Engineer: The target is a DUF4363 domain-containing protein from a Pyrinomonadaceae bacterium, possibly just one domain of it.

Target sequence: MKKLLLPIALLSCLAFAGCSKDAEIESFITEFETVTQTMTSKIESGDAEGAKKVFDEKKESLKASWDGIKGARGFQVSEESKKKLMASVTKNVTALSGAVMKGAMKGGNANDMKSLLKEYQDIFKM

Starting nanobody: QVQLQESGGGLVQAGGSLRLSCAASGSISGFVAMGWYRQAPGKQREFVAISVVELIFYAGSVKGRFTISRDNAKNTVYLQMNSLEPEDTAVYYCNVHRGDSEYWGQGTQVTVSA

Co-folded model of the target and the binder:
Amino acid sequence: MKKLLLPIALLSCLAFAGCSKDAEIESFITEFETVTQTMTSKIESGDAEGAKKVFDEKKESLKASWDGIKGARGFQVSEESKKKLMASVTKNVTALSGAVMKGAMKGGNANDMKSLLKEYQDIFKM
Amino acid sequence: QVQLQESGGGLVQAGGSLRLSCAASGSISGFVAMGWYRQAPGKQREFVAISVVELIFYAGSVKGRFTISRDNAKNTVYLQMNSLEPEDTAVYYCNVHRGDSEYWGQGTQVTVSA
């Protein structure tokens, strides 16, 4: 049985400067939210080591995905995707930071939690 | 309830500078992200800059010209706008996030004449 003959019409999009990075942004948002919300939940339950493990397993993938989209020019990204990205980053980094501050106020592992938050924030620097 | 008051808008010639301020008041404990959006006539509201904890993000069109800063003691965010261009003409809105809640100011007009 032969394969379907054509999705090659999509390759013409790559030849034009107007090709979108919206799909890459949606992919980043999905992974970023999963990782960040998992870290937040673990910190809220007192599991700072589990949160660090989740981050360490995903940090290279997150950094690579962020690097791929952070340089996108305005014509490559829809206004809707820009809004979704900024809303997602704002909400989820805020929630994680709040959980870290609450956990640090309870005592144990305060320095480890703050260090983890700094490593996490470094993904978005550069 | 969070109330936002923008100020600092006005008319300026191209190449000039303005500094916007947004003071947040009301039940503000714990808010973490403050930033700016703008809307030009006939266009959708677009992201300008935001401060999320220690992270700062800029729209590409304003990076290097605009600087966001915060005074957490005053619950105030600032936008220093340098090298203004006519394309920066818009209503600038303050935006604040606290947990799952999002708040918007009423806006301040910035007009950049050629």
């Amino acid at each position: 049985m032969k394969k379907l003959l054509l999705p090659i019409a999509l390759l013409s999009c790559l030849a034009f400067a107007g090709c979108s990075k919206d799909a890459e942004i949606e992919s980043f948002i999905t992974e970023f939210e999963t990782v960040t919300q998992t870290m937040t939940s673990k910190i809220e339950s007192g599991d700072a080591e589990g949160a660090k493990k989740v981050f360490d397993e995903k940090k290279e993938s997150l950094k690579a995905s962020w690097d791929g989209i952070k340089g996108a020019r305005g014509f490559q990204v829809s206004e809707e995707s820009k809004k979704k990205l900024m809303a997602s980053v704002t909400k989820n980094v805020t929630a994680l930071s709040g959980a870290v501050m609450k956990g640090a106020m309870k005592g144990g592992n305060a320095n480890d939690m703050k260090s983890l938050l700094k490593e996490y924030q470094d993904i978005f620097k550069m | 309830q969070v109330q936002l008051q923008e100020s600092g808008g006005g008319l300026v010639q191209a190449g000039g500078s303005l500094r916007l301020s947004c003071a947040a008041s009301g039940s503000i404990s714990g808010f973490v992200a403050m930033g700016w959006y703008r809307q030009a006539p006939g266009k959708q509201r677009e992201f300008v800059a935001i401060s999320v904890v220690e992270l700062i993000f800029y729209a590409g069109s304003v990076k290097g010209r605009f600087t966001i800063s915060r005074d957490n003691a005053k619950n105030t965010v600032y936008l220093q706008m340098n090298s203004l261009e006519p394309e920066d003409t818009a209503v600038y809105y303050c935006n604040v996030h606290r947990g799952d809640s999002e708040y918007w100011g009423q806006g301040t007009q910035v007009t950049v004449s050629a």

Where does the nanobody sit?

Analyst: On a helical surface mixing hydrophobic and polar side chains. Numbering each chain sequentially, the binder's CDR2 residue F57 rests against target W66, M86, V89 and F124, and L55 against Q121, F124 and K125. Binder I50, V52 and H97 gather around target T90. All structures and outcomes here come from computation, with nothing measured experimentally.

Engineer: What do V32A and F57Y do together?

Analyst: They bring a large predicted loss. Alanine shortens the CDR1 side chain that meets target T94, while tyrosine adds a hydroxyl to a ring in hydrophobic surroundings. The candidate has no reliable pose, and either mutation could be responsible.

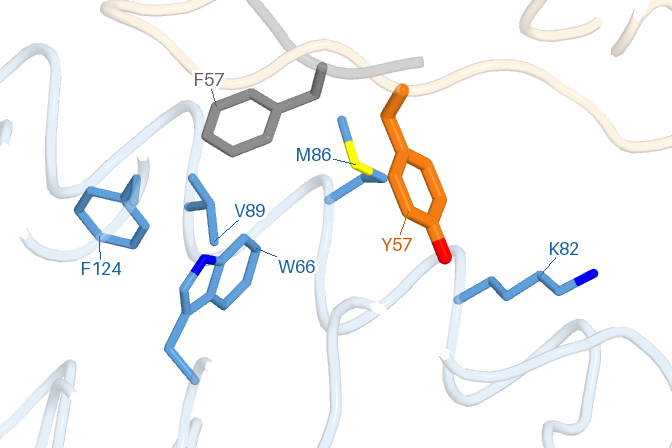
F57Y is shown with target W66, K82, M86, V89 and F124, with the old side chain gray, the new one orange and target residues blue. Only one of the repeated predictions is pictured each time, with dashes for its possible hydrogen bonds; a bond that most other predictions lack is treated as absent in the text.

Engineer: How about L55H?

Analyst: Predicted binding is much weaker. Leucine lies against target Q121, F124 and K125, whereas the histidine candidate cannot be placed confidently. A flat, polar ring may be a poor substitute for leucine's branched hydrocarbon.

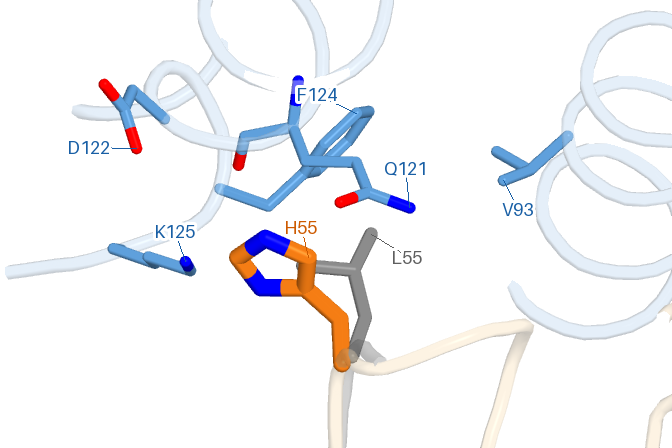
L55H is overlaid on the earlier pose, beside target V93, Q121, D122, F124 and K125.

Engineer: And H97Y with G99K, in CDR3?

Analyst: That pair is expected to reduce affinity sharply. Binder H97 contacts target T90, and G99 only grazes T94. Both replacements add bulk and lysine adds charge, so crowding is possible, but there is no dependable pose to check.

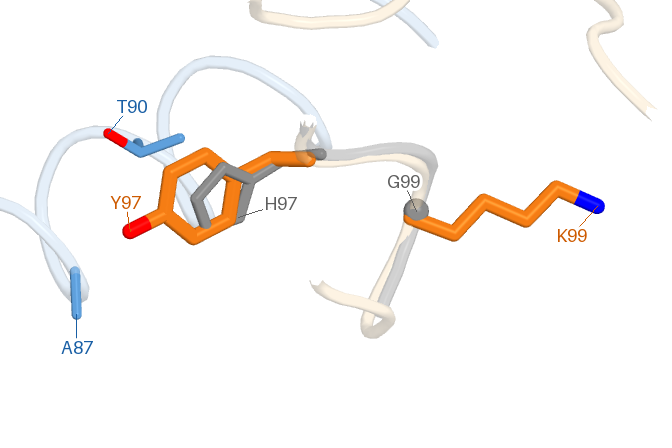
H97Y and G99K are superimposed on the earlier pose, with target A87 and T90.

Engineer: What happens with H97Q and R98P?

Analyst: A predicted gain makes this the best design so far, and both mutations carry forward. Glutamine touches target T90 more lightly than histidine, position 98 has no consistent contact either way, and binder L55 picks up target V93. A flexible amide or a proline-stiffened loop might improve the seating, but their effects cannot be separated.

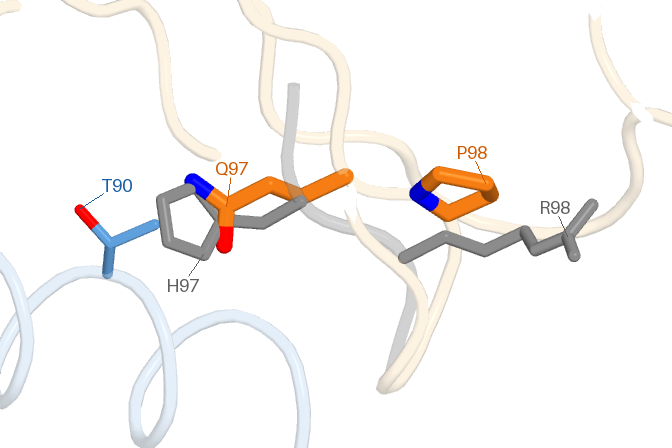
H97Q and R98P appear with target T90.

Engineer: On that background, what about L55G and G99S?

Analyst: They are predicted to diminish binding greatly, and the pose becomes uncertain. Glycine removes the whole side chain that meets target V93, Q121, F124 and K125. That looks costlier than altering G99, which just brushes T94, though this remains an inference.

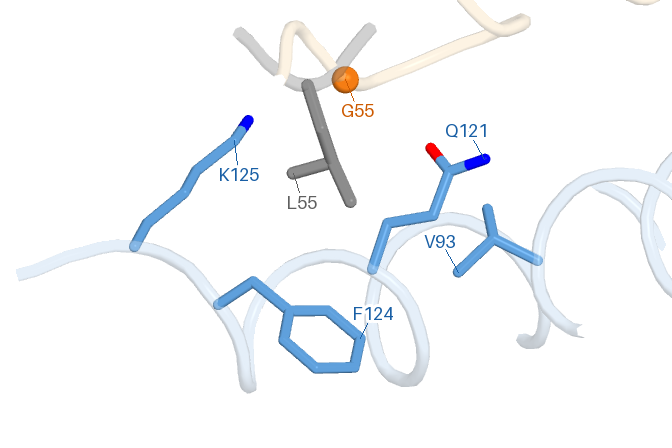
L55G is shown with target V93, Q121, F124 and K125.

Engineer: Suppose L55A is paired with Q97H?

Analyst: This is expected to hurt badly. Alanine probably cannot span leucine's hydrophobic contacts, while histidine restores the starting residue near target T90. No convincing placement emerges, and the two mutations are confounded.

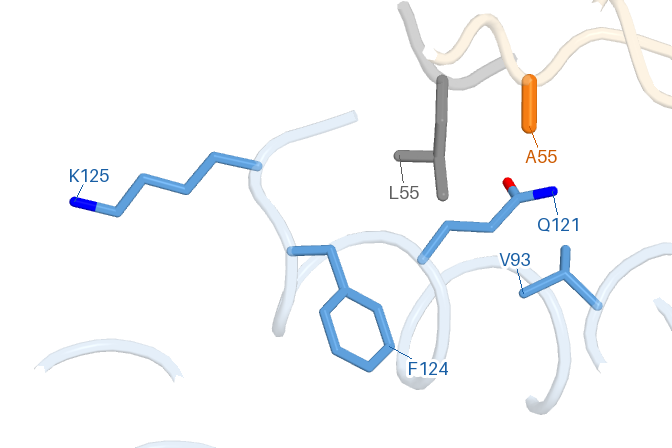
L55A appears beside target V93, Q121, F124 and K125.

Engineer: What about L55M with F57Y?

Analyst: The predicted loss is large. These chemically modest substitutions alter both binder residues that touch target F124, one becoming more flexible and the other more polar. The resulting pose is too uncertain to show which contacts suffer.

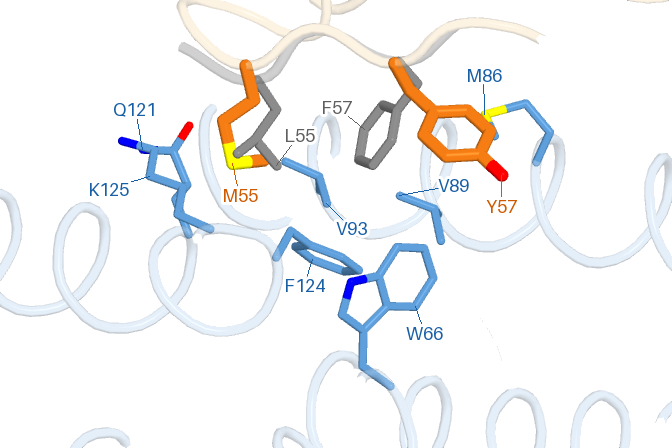
L55M and F57Y are overlaid on the earlier pose, with target W66, M86, V89, V93, Q121, F124 and K125.

Engineer: And L55M alone?

Analyst: Predicted binding is far weaker, again without a trustworthy pose, so the preceding loss need not involve tyrosine. Methionine is hydrophobic but unbranched, which suggests that the patch around target F124 selects for shape too.

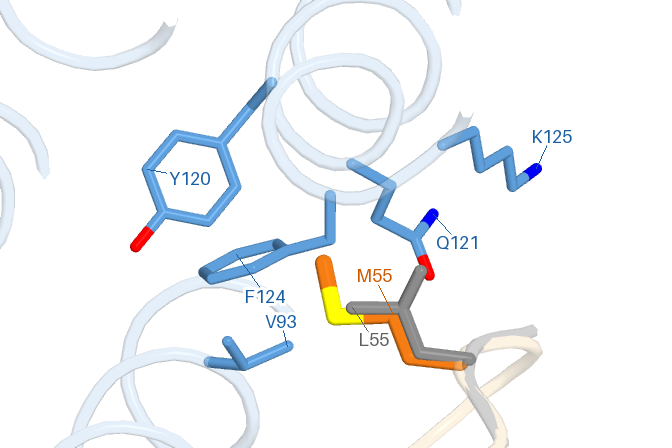
L55M is superimposed on the earlier pose, near target V93, Y120, Q121, F124 and K125.

Engineer: How does V52I fare?

Analyst: It is expected to enhance affinity and joins the best design so far. Isoleucine keeps valine's contacts with target T90 and V93 and also reaches V89, although binder L55 lets go of V93. The extra carbon plausibly fills hydrophobic space while preserving valine's branching.

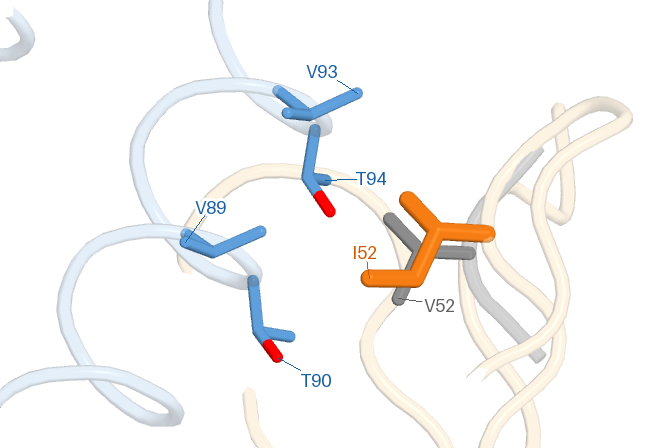
V52I is shown with target V89, T90, V93 and T94.

Engineer: What does L55I do?

Analyst: It is predicted to diminish binding severely. Isoleucine keeps target F124 but trades Q121 for V89 and V93, and binder I50 loses T90. Moving the branch closer to the backbone seems to redirect the side chain and disturb nearby packing.

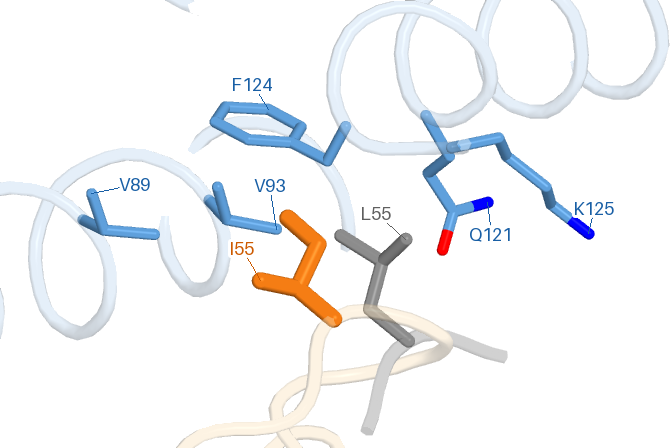
L55I appears with target V89, V93, Q121, F124 and K125.

Engineer: Next, P98R with G99V?

Analyst: Predicted binding is stronger, so both enter the best design so far. The restored arginine has no regular target partner, while valine lightly touches target G98, M101 and K102 where glycine grazed T94. Binder V32 gains target S97 and G98, and F47 gains T90, although V53 loosens from Q121 and F57 from M86. The binder appears to settle differently, with neither mutation earning sole credit.

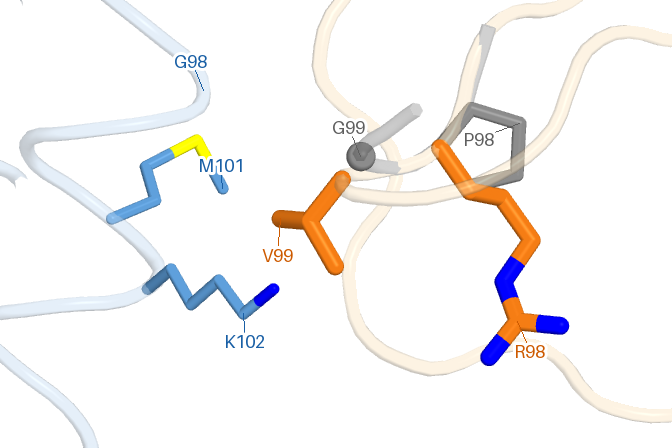
G99V and P98R are shown with target G98, M101 and K102, with the old binder laid onto the new pose.

Engineer: What comes of G30S and V53D?

Analyst: They give a predicted loss. Serine in CDR1 skims target M101, as glycine does. In CDR2, valine's light contacts with target S97, M101 and Q121 give way to aspartate hydrogen bonding and packing against Q121. Binder F57 regains M86, but V32 loses G98, F47 loses T90 and I52 loses T94, perhaps outweighing the new bond.

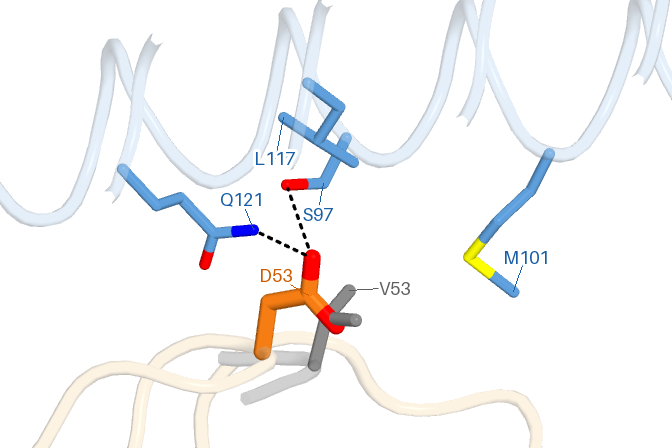
V53D is shown with target S97, M101, L117 and Q121.

Engineer: And V53D with R98P?

Analyst: That combination is expected to hurt. Aspartate bonds to target Q121, and proline brushes T94. Binder Q44 gains a hydrogen bond to target K83 and F57 recovers M86, yet V32 leaves S97 and G98, and F47 leaves T90. Added hydrogen bonds apparently fail to offset the lost packing.

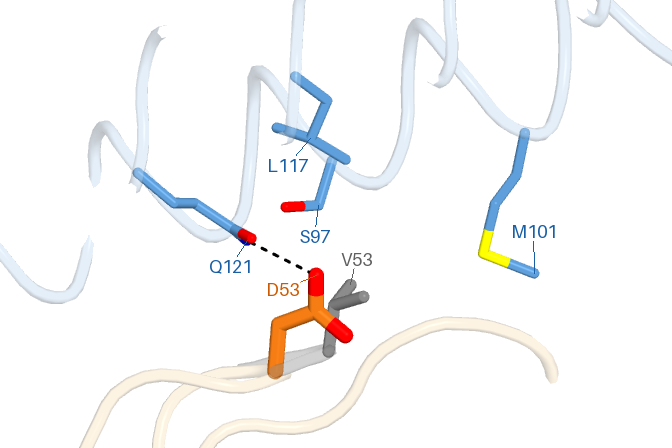
V53D appears beside target S97, M101, L117 and Q121.

Engineer: What if V53D accompanies E102S?

Analyst: Predicted binding is weaker. Binder position 102, in CDR3, has no stable target contact as glutamate or serine. Aspartate bonds to target Q121, and Q44, F57, V32 and F47 shift as in the preceding candidate, hinting at the shared mutation.

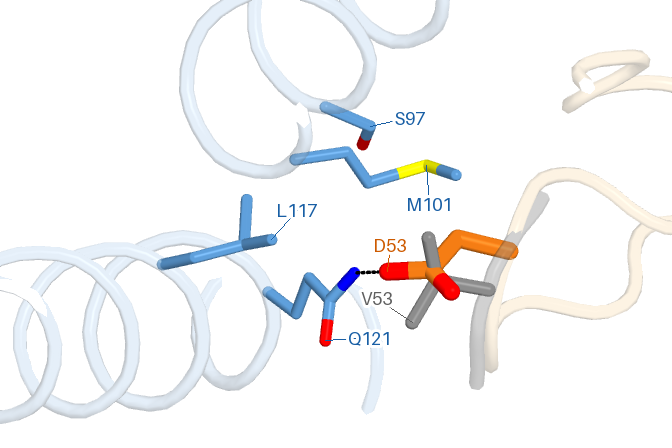
Target S97, M101, L117 and Q121 are drawn around V53D.

Engineer: How about D100E?

Analyst: It is expected to reduce affinity greatly. Neither acid at this CDR3 position holds a target contact. Binder Q44, V53 and F57 gain K83, Q121 and M86 respectively, while V32 loses S97 and G98, and F47 loses T90. The longer side chain may alter the loop, but the contacts do not explain so large an effect.

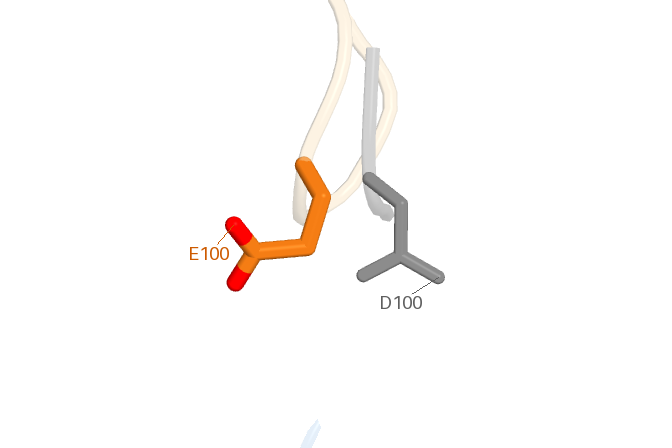
D100E is shown with the old binder laid onto the new pose and no target residue close enough to draw.

Engineer: What does V53D do by itself?

Analyst: Alone, it yields a predicted loss. The hydrogen bond to target Q121 forms, while binder F47 loses T90. Placing a charge where valine skims M101 may cost more in shed water than one bond repays, which could also contribute to the earlier aspartate results.

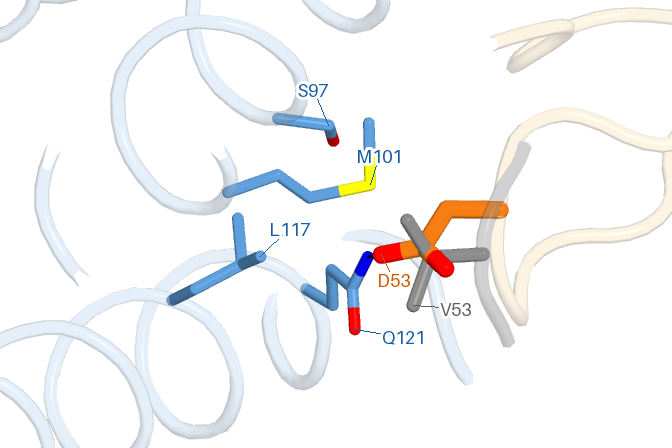
A close-up shows V53D with target S97, M101, L117 and Q121.

Engineer: And G30S with R98P?

Analyst: These are predicted to diminish binding. Serine keeps a faint touch on target M101, and proline finds no lasting partner. Binder V53 and F57 gain Q121 and M86, but V32 loses G98, and both F47 and I50 lose T90. Either mutation could restrict a loop's backbone and shift the fit.

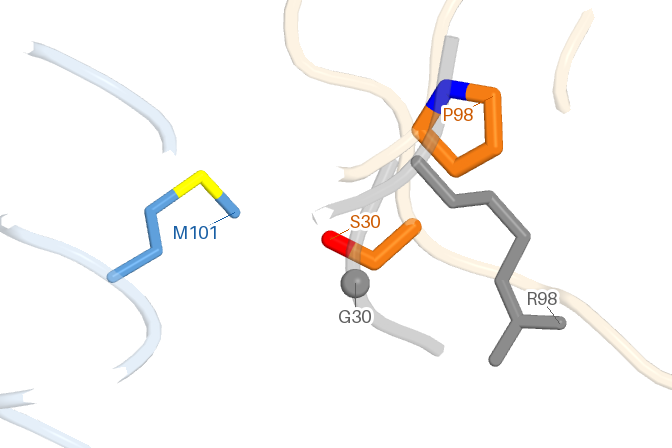
G30S and R98P appear with target M101.

Engineer: What about S29F with V53D?

Analyst: The pair is expected to hurt. Like serine, the new CDR1 phenylalanine stays off the target, while aspartate bonds to Q121. Binder Q44 and F57 gain K83 and M86, Q97 moves from T94 to T90, V32 loses G98 and F47 loses T90. The outcome resembles that of V53D alone.

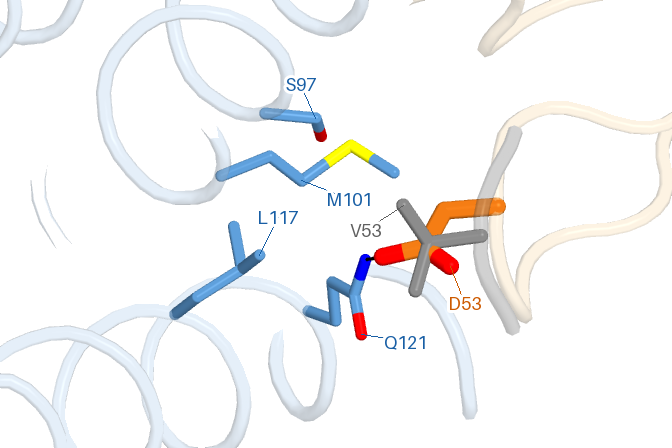
V53D is drawn with target S97, M101, L117 and Q121.

Engineer: Which design comes out best overall?

Analyst: The one carrying V52I, H97Q and G99V, with R98 restored. Its predicted binding is much stronger than the starting nanobody's, and its modelled interface is confident.

Final sequence: QVQLQESGGGLVQAGGSLRLSCAASGSISGFVAMGWYRQAPGKQREFVAISIVELIFYAGSVKGRFTISRDNAKNTVYLQMNSLEPEDTAVYYCNVQRVDSEYWGQGTQVTVSA

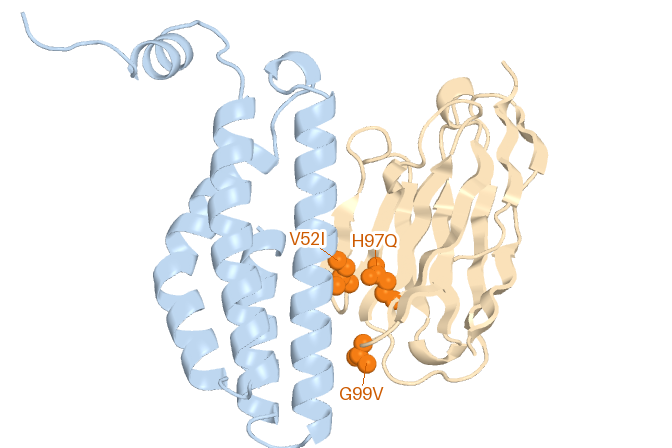
The whole final complex shows the target in pale blue, the binder in pale orange and the side chains that differ from the start as orange spheres.

Engineer: So what does this target want from a binder?

Analyst: The predictions favor closely fitted hydrophobic side chains, especially in CDR2. That means leucine at binder position 55 against target Q121, F124 and K125, and isoleucine at 52 against T90, V93 and T94. The aromatic F57 covers W66, V89 and F124, though it is never changed alone. Binder F47 and I50 meet T90, and V32 meets S97, G98 and M101.

Polar contacts complete the interface: binder E54 forms a salt bridge with target K125 and a backbone hydrogen bond with Q121. In CDR3, the predictions favor Q97 against T94, alongside R98 and V99, although those residues are only varied in pairs.

They argue against replacing L55, even with similar residues, against aspartate at 53, and against lengthening D100. On this surface, preserving the packing around target T90 and F124 appears to matter more than adding a hydrogen bond.